User: My target is a DUF1320 domain-containing protein from Paenibacillaceae: MANKILTTETYHEEVRGRLGVTEDVISNVDIDALSVLPIAEAKVIADVPDYAELVDDDRNYVYAAAVNMVAAILAPSMTARIAKSKKDFDFSIENQVVDWRARGIQLVDDAYALIDLISTVTPSADAPIFGVAGPTRFKERRRC

My starting nanobody is: EVQLVESGGGLVQAGGSLRLSCVASGIIIDDSPMAWYRQPPGNERDWVATIWEEWSFYADSVKGRFTVSRDNAKNTLYLQMNSLEPEDTATYYCWDFSNNIWGQGTLVTVSS

The predicted pose of the binder on its target:
Amino acid sequence: MANKILTTETYHEEVRGRLGVTEDVISNVDIDALSVLPIAEAKVIADVPDYAELVDDDRNYVYAAAVNMVAAILAPSMTARIAKSKKDFDFSIENQVVDWRARGIQLVDDAYALIDLISTVTPSADAPIFGVAGPTRFKERRRC
Amino acid sequence: EVQLVESGGGLVQAGGSLRLSCVASGIIIDDSPMAWYRQPPGNERDWVATIWEEWSFYADSVKGRFTVSRDNAKNTLYLQMNSLEPEDTATYYCWDFSNNIWGQGTLVTVSS
């Protein structure tokens, strides 16, 4: 299969939903482009290398993170895509309220928040367990 | 006055190397996704590589041979192409995701 994470038939609609647009703005071909979908998945997989083995909520989190990452890579191009899709007359609705660069950053942040919920993911893939939030037990060992 | 200008193309023998450059003006290229595409003669544009933040992604056909990078101080995207094969013959374009802007392209011809 070409897709590694986004394997259900609903992901196109989910990506468009994150961007608040219809298929005439972002087509399925746009989402599935090799410059978009595989890159978004690879960015998630870099932090979740065990993606294929995830079950239950963890599978839902990695899936949602991948949806967000696809939308994030597309977000900077949205002003141009909306202009091409709509006549000039209709542009005021979509362009008026969205800072697409900020939306893209938010989508990436939300994707990482979802990745952090995955039970096999540590706050940094190679980070030690110590941290600023831990009490004294963290500094020495959380147990023996 | 937003422009992307590719350069560095030319004729090279199989097994050779070239480094393509894409100089951006009127925009800042750091942090935003940028890509290289190529259009072989008589064919559609094919994705080659993308750089997004510190990550680089490659089409299977070029993995291990091509390296995408950028120099934010020079506002320039690079494609280092090694071990070139005749099938790499194409016009190479850079693309800025944010503005949906293409360069004019630079021709690479790989002869046997």
């Amino acid at each position: 299969m070409a897709n590694k994470i986004l394997t259900t038939e609903t992901y196109h609609e989910e990506v468009r939903g994150r961007l608040g647009v219809t298929e005439d703005v972002i087509s399925n071909v746009d989402i599935d482009a090799l410059s978009v979908l595989p890159i978004a998945e690879a960015k998630v997989i870099a932090d979740v290398p065990d993606y294929a083995e995830l079950v239950d909520d963890d599978r839902n989190y990695v899936y949602a993170a991948a949806v967000n990452m696809v939308a994030a890579i597309l977000a900077p191009s949205m002003t141009a895509r909306i202009a091409k899709s709509k006549k000039d007359f209709d542009f005021s609705i979509e362009n008026q309220v969205v800072d697409w660069r900020a939306r893209g950053i938010q989508l990436v942040d939300d994707a990482y928040a979802l990745i952090d919920l995955i039970s096999t993911v540590t706050p940094s893939a190679d980070a030690p367990i110590f941290g600023v939030a831990g009490p004294t037990r963290f500094k020495e060992r959380r147990r023996c | 006055e937003v422009q992307l200008v590719e350069s560095g193309g030319g004729l090279v023998q199989a097994g050779g190397s070239l480094r393509l450059s894409c100089v951006a003006s009127g925009i800042i290229i750091d942090d935003s996704p940028m890509a290289w595409y190529r259009q072989p003669p008589g064919n559609e544009r094919d994705w080659v590589a993308t750089i997004w933040e510190e990550w680089s992604f490659y089409a299977d056909s070029v993995k291990g041979r091509f390296t995408v990078s950028r120099d934010n101080a020079k506002n320039t995207l690079y494609l280092q192409m090694n071990s070139l094969e005749p099938e790499d013959t194409a016009t190479y374009y850079c693309w800025d995701f944010s503005n949906n802007i293409w360069g004019q392209g630079t021709l690479v011809t790989v002869s046997s």

Where do they meet?

Advisor: The site is mostly helical, around target I39, K43 and I73, plus a loop carrying L34 and S35. Binder W47, T50, W52 and F57 surround target I39, while binder E53 pairs with target K43. Numbering is sequential along each chain, not by an antibody scheme. All structures and binding outcomes here are computed, not measured.

User: Binder W52 in CDR2 packs against target I39, K43, M69, A72 and I73; N100 in CDR3 grazes target A80 and K84. Is W52I with N100L tolerated without loss of affinity?

Advisor: No, predicted affinity falls, and no reliable pose emerges. Isoleucine probably cannot cover tryptophan's largely hydrophobic patch, though N100L may contribute.

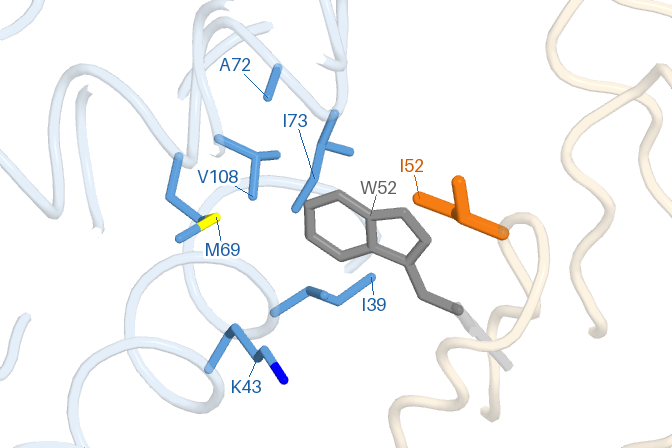
W52I beside target I39, M69 and I73, with the old side chain gray, the new one orange and target residues blue. These views use one predicted model apiece and draw its polar contacts as dashes; some don't hold up in repeat predictions, and the text doesn't count them.

User: Binder N99 in CDR3 brushes target A80 and R101. I only have budget for mutants that improve binding. Does N99M with W52T qualify?

Advisor: It doesn't; predicted binding goes down and the placement is uncertain. Losing the broad tryptophan ring is again a plausible cause.

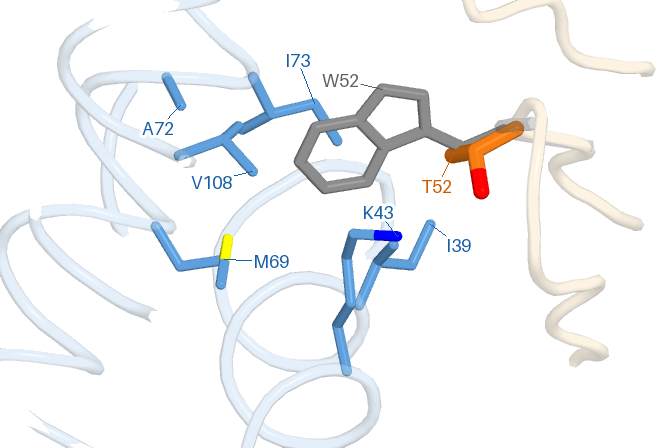
W52T overlaid on the earlier pose, near target I39, M69 and I73.

User: Binder W55 in CDR2 touches target K43, and F97 in CDR3 touches target S35 and I73. Does W55V with F97V push affinity up or down?

Advisor: Up, in the prediction, making this the reference for further mutations. V55 meets target I39, A42 and K43, while V97 keeps only target S35. The pose shifts: binder W47 gains target M1, F57 trades target I39 and A42 for M1 and P38, and W52 loses target A72. Smaller side chains may let the nanobody settle differently, but neither mutation is isolated.

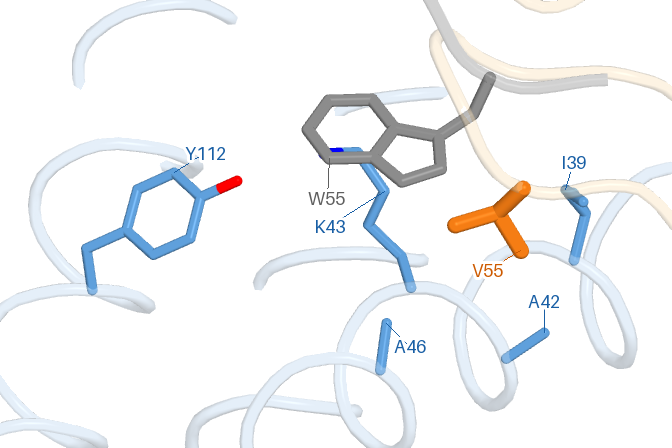
W55V beside target I39, A42 and K43.

User: Binder E53 forms a salt bridge with target K43, which V55 also touches. E53D with V55F: good idea or bad?

Advisor: Bad idea; predicted binding drops sharply, with no dependable pose. Aspartate may fall short of the lysine, or phenylalanine may not suit the shifted fit.

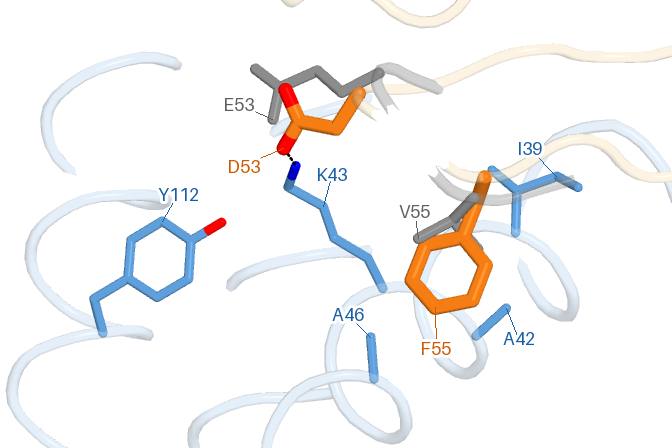
V55F and E53D near target I39, A42 and K43.

User: Binder N99 now hydrogen-bonds to target R101, and V55 rests on the target's I39 helix. Is V55I with N99D tolerated?

Advisor: No, much of the predicted affinity is lost. Aspartate looks compatible with arginine, and without a trustworthy pose the loss is unexplained.

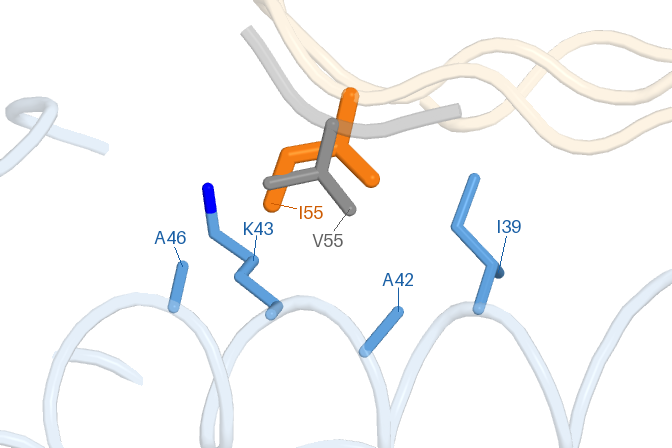
V55I beside target I39, A42 and K43.

User: Binder Y58 in CDR2 only skims target M1. Does Y58F with V55I qualify for my budget?

Advisor: It doesn't; computed binding falls steeply and the docking is unresolved. Both V55I mutants fare badly, hinting that the reference fit is sensitive to even one added carbon there.

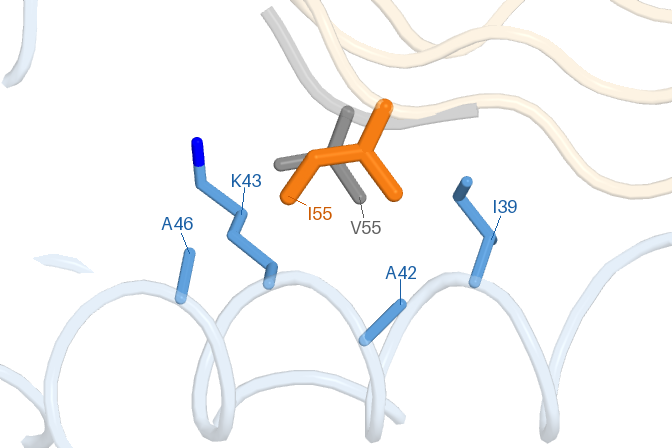
V55I with target I39, A42, K43 and A46.

User: Binder T50 in CDR2 lies against target I39, and E53 pairs with target K43. Up or down for T50R with E53T?

Advisor: Far down, as modelled, with no settled pose. Arginine may crowd target I39, and threonine cannot supply the salt bridge's negative charge.

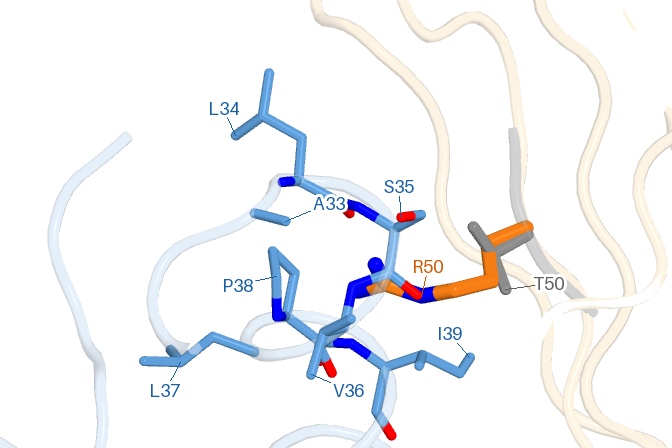
T50R overlaid on the earlier pose, near target S35, P38 and I39.

User: Binder P33 in CDR1 contacts target I73, as T50 does target I39. P33L with T50G: good idea or bad?

Advisor: Bad idea; expected binding plunges, and the new contacts are unclear. Removing proline and adding glycine could loosen both loops.

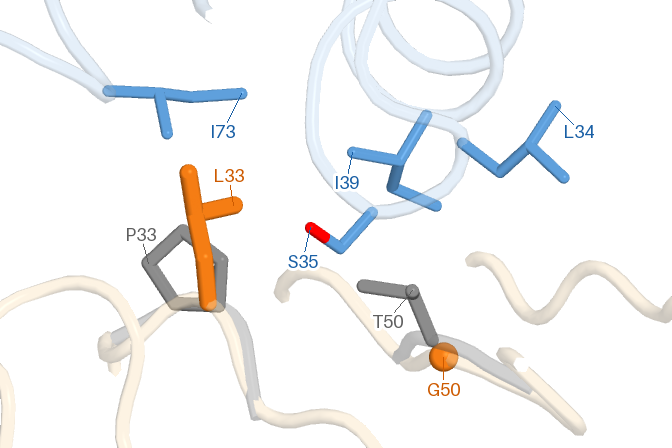
P33L and T50G overlaid on the earlier pose, near target I39 and I73.

User: Binder T50 and V55 both touch target I39. Is T50H with V55R tolerated?

Advisor: No, the predicted loss is large, with no clear placement. Histidine may be too bulky, and arginine may repel target K43.

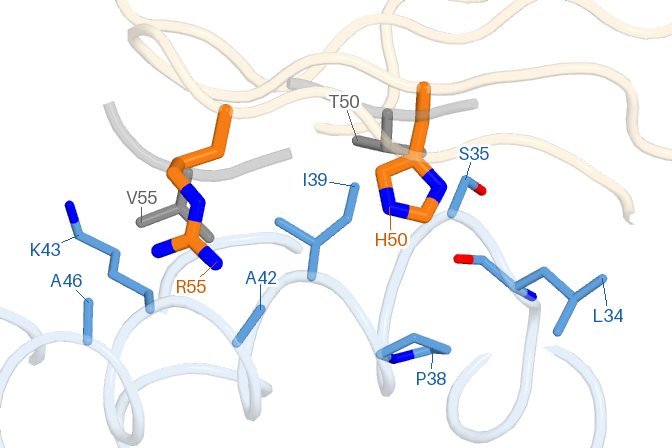
V55R and T50H near target S35, I39 and K43.

User: Binder V55 covers target I39 and A42, while N99 bonds to target R101. Does V55N with N99V earn a place in my budget?

Advisor: It doesn't; predicted binding is far weaker and the geometry uncertain. The swap plausibly costs both nonpolar packing and a hydrogen bond.

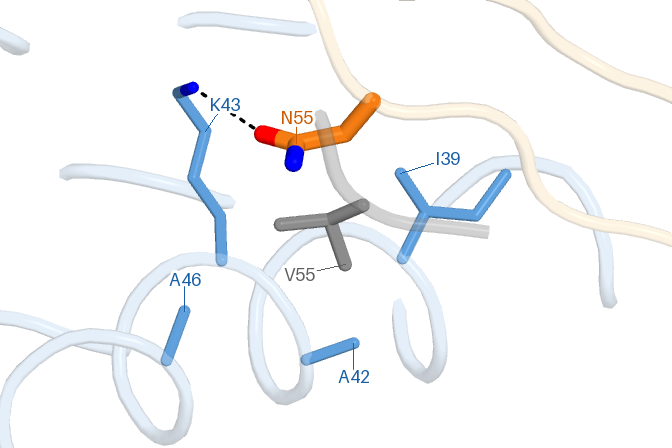
V55N beside target I39, A42 and K43.

User: Binder E53 and V55 both contact target K43. Which way does E53G with V55E push affinity?

Advisor: Down, heavily, in a prediction that yields no convincing pose. An acid at 55 apparently cannot make up for the original salt bridge and valine's packing.

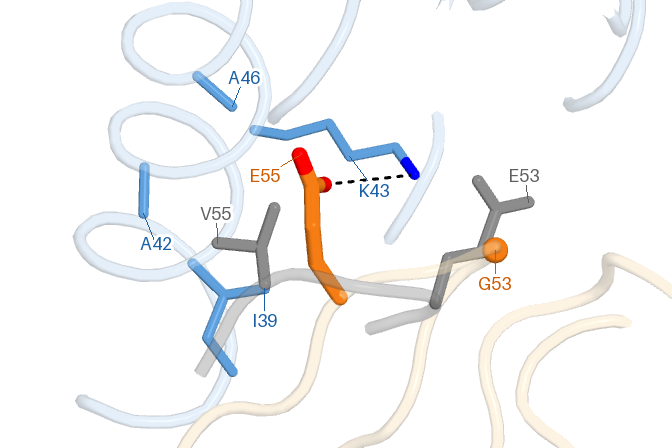
V55E and E53G near target I39, A42 and K43.

User: Binder V97 touches target S35, and N99 bonds to target R101. V97T with N99M: good idea or bad?

Advisor: Bad idea; modelled binding drops greatly, leaving the pose in doubt. Methionine lacks asparagine's hydrogen-bonding amide, which may matter, as may threonine's added polarity.

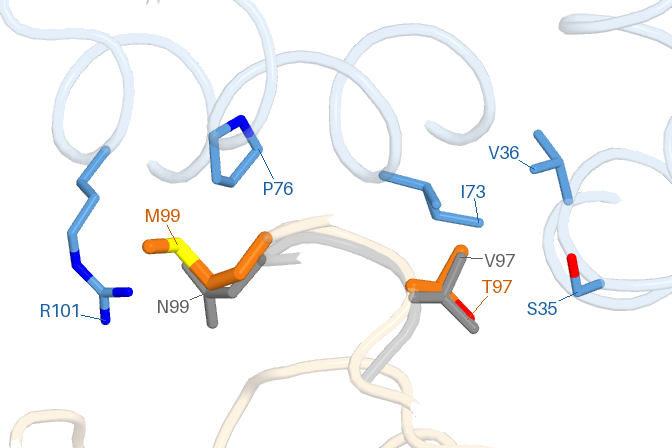
V97T and N99M near target S35, I73 and R101.

User: Binder W52 now spans target I39, K43, M69, I73 and V108, with V55 also on target I39. Is W52I with V55Y tolerated?

Advisor: No, predicted affinity is much lower, without a reliable arrangement. A ring at 55 seemingly cannot replace the one lost at 52.

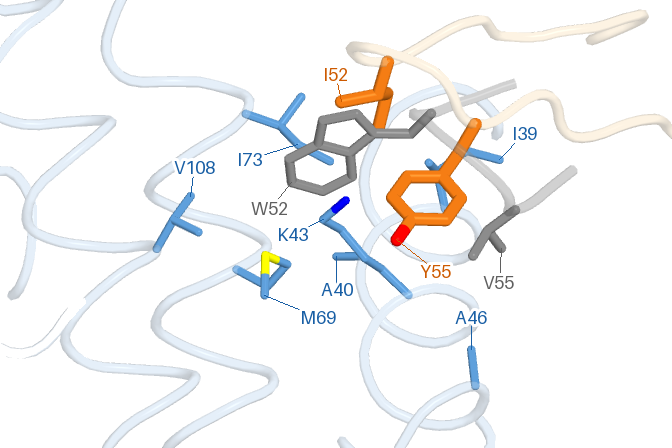
W52I and V55Y near target I39, K43, M69 and I73.

User: Binder T50 sits against target I39, and V97 against target S35. Does T50V with V97I qualify as an improvement?

Advisor: It doesn't; computed binding falls a long way, and no firm pose shows why. Valine is shaped like threonine, so the missing hydroxyl is one suspect, though V97I could be responsible.

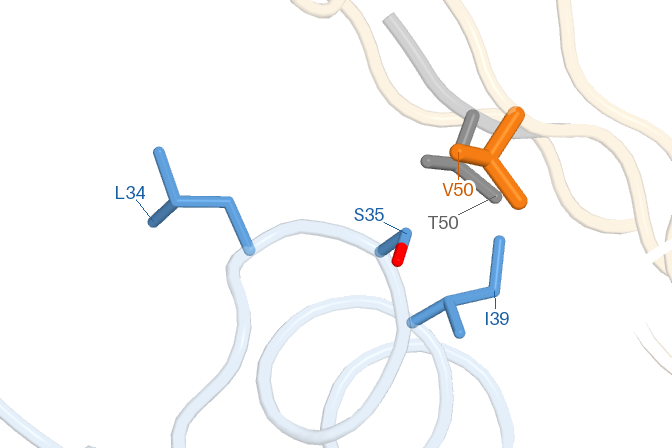
T50V beside target L34, S35 and I39.

User: Binder F57 in CDR2 touches target M1 and P38, and T50 touches target I39. Your opinion on T50R with F57L, up or down?

Advisor: Down by a wide predicted margin, with contacts undetermined. Every mutant replacing T50 fares badly, which casts more suspicion on arginine than leucine.

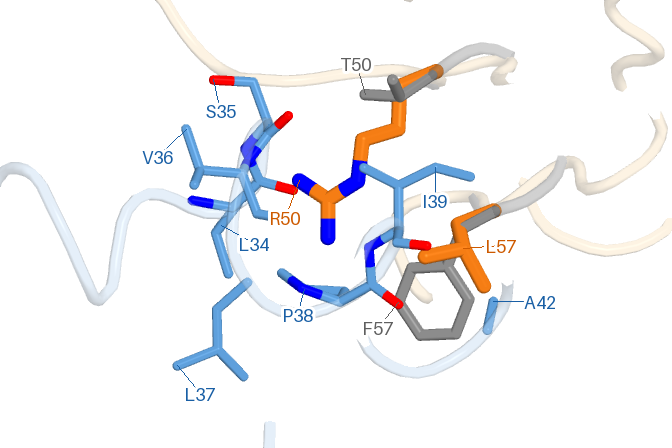
T50R and F57L overlaid on the earlier pose, near target S35, P38 and I39.

User: Binder E54 in CDR2 has no lasting target contact, while F57 leans on target M1 and P38. E54D with F57A: good idea or bad?

Advisor: Good idea, predicted affinity rises greatly, and this becomes the reference. D54 forms a salt bridge with target K43, A57 packs against target P38 and I39, and binder W47 gains target P38. The shorter acid may be better placed, and alanine may allow a closer approach; their contributions cannot be separated.

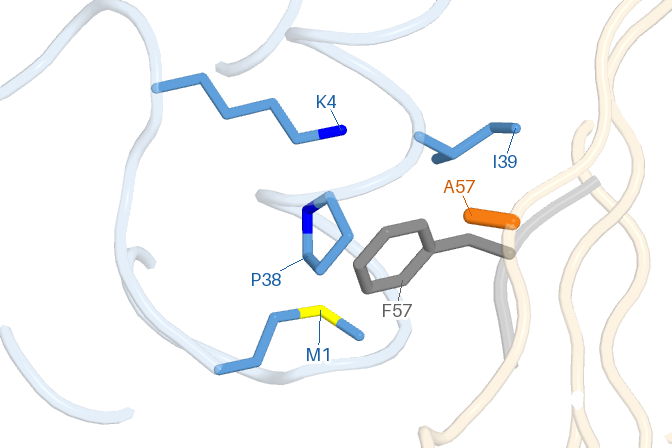
F57A beside target M1, P38 and I39.

User: Binder S32 in CDR1 and N100 make no consistent target contact in the reference. Is S32D with N100F tolerated?

Advisor: Yes, and predicted affinity even improves, so both are kept. D32 forms a salt bridge with target R101, and F100 lies across target S77, A80, R81 and K84. Binder W47 and T50 gain hydrogen bonds to the backbone of target L34 and S35, respectively. Binder V97 moves from target S35 to I73, W95 leaves target S35, and S98 loses its bond to target I73's backbone. The new charge pair, the ring's added coverage, or both probably explain the gain.

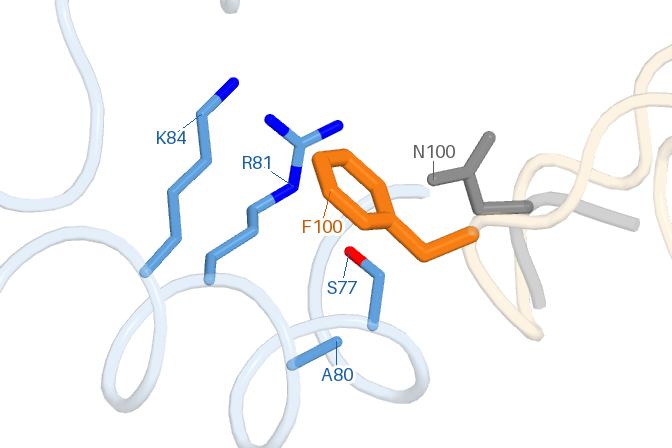
N100F beside target S77, A80, R81 and K84.

User: Which design is best overall?

Advisor: That last mutant, predicted to bind far better than the start, carries S32D, E54D, W55V, F57A, F97V and N100F: EVQLVESGGGLVQAGGSLRLSCVASGIIIDDDPMAWYRQPPGNERDWVATIWEDVSAYADSVKGRFTVSRDNAKNTLYLQMNSLEPEDTATYYCWDVSNFIWGQGTLVTVSS

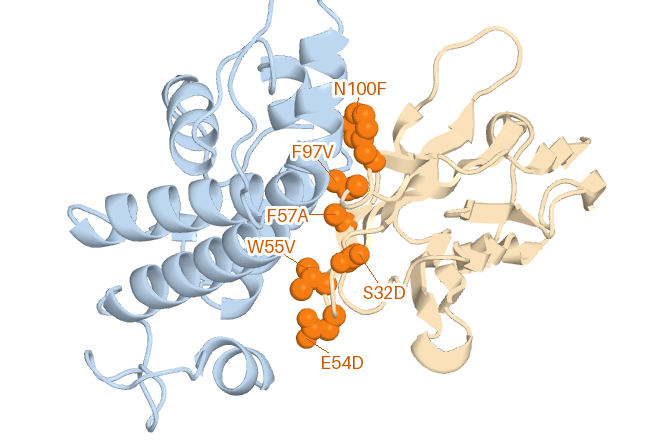
The final complex, with the target pale blue, the binder pale orange and side chains changed from the start as orange spheres.

User: What does this target want from a binder?

Advisor: The predictions favor a hydrophobic center with acids at its edges. Binder W52 covers target I39, M69 and I73, with compact T50, V55 and A57 around target I39, and P33 and V97 on target I73. Framework Y37 and W47 hold the target's S35 loop. Binder E53 and D54 pair with target K43, D32 pairs with target R101, and aromatic F100 covers the helix around target A80.

They disfavor mutants that shrink W52, replace T50, E53 or N99, or swap V55 for something larger or polar. Because the mutations come in pairs, each single-position preference remains an inference.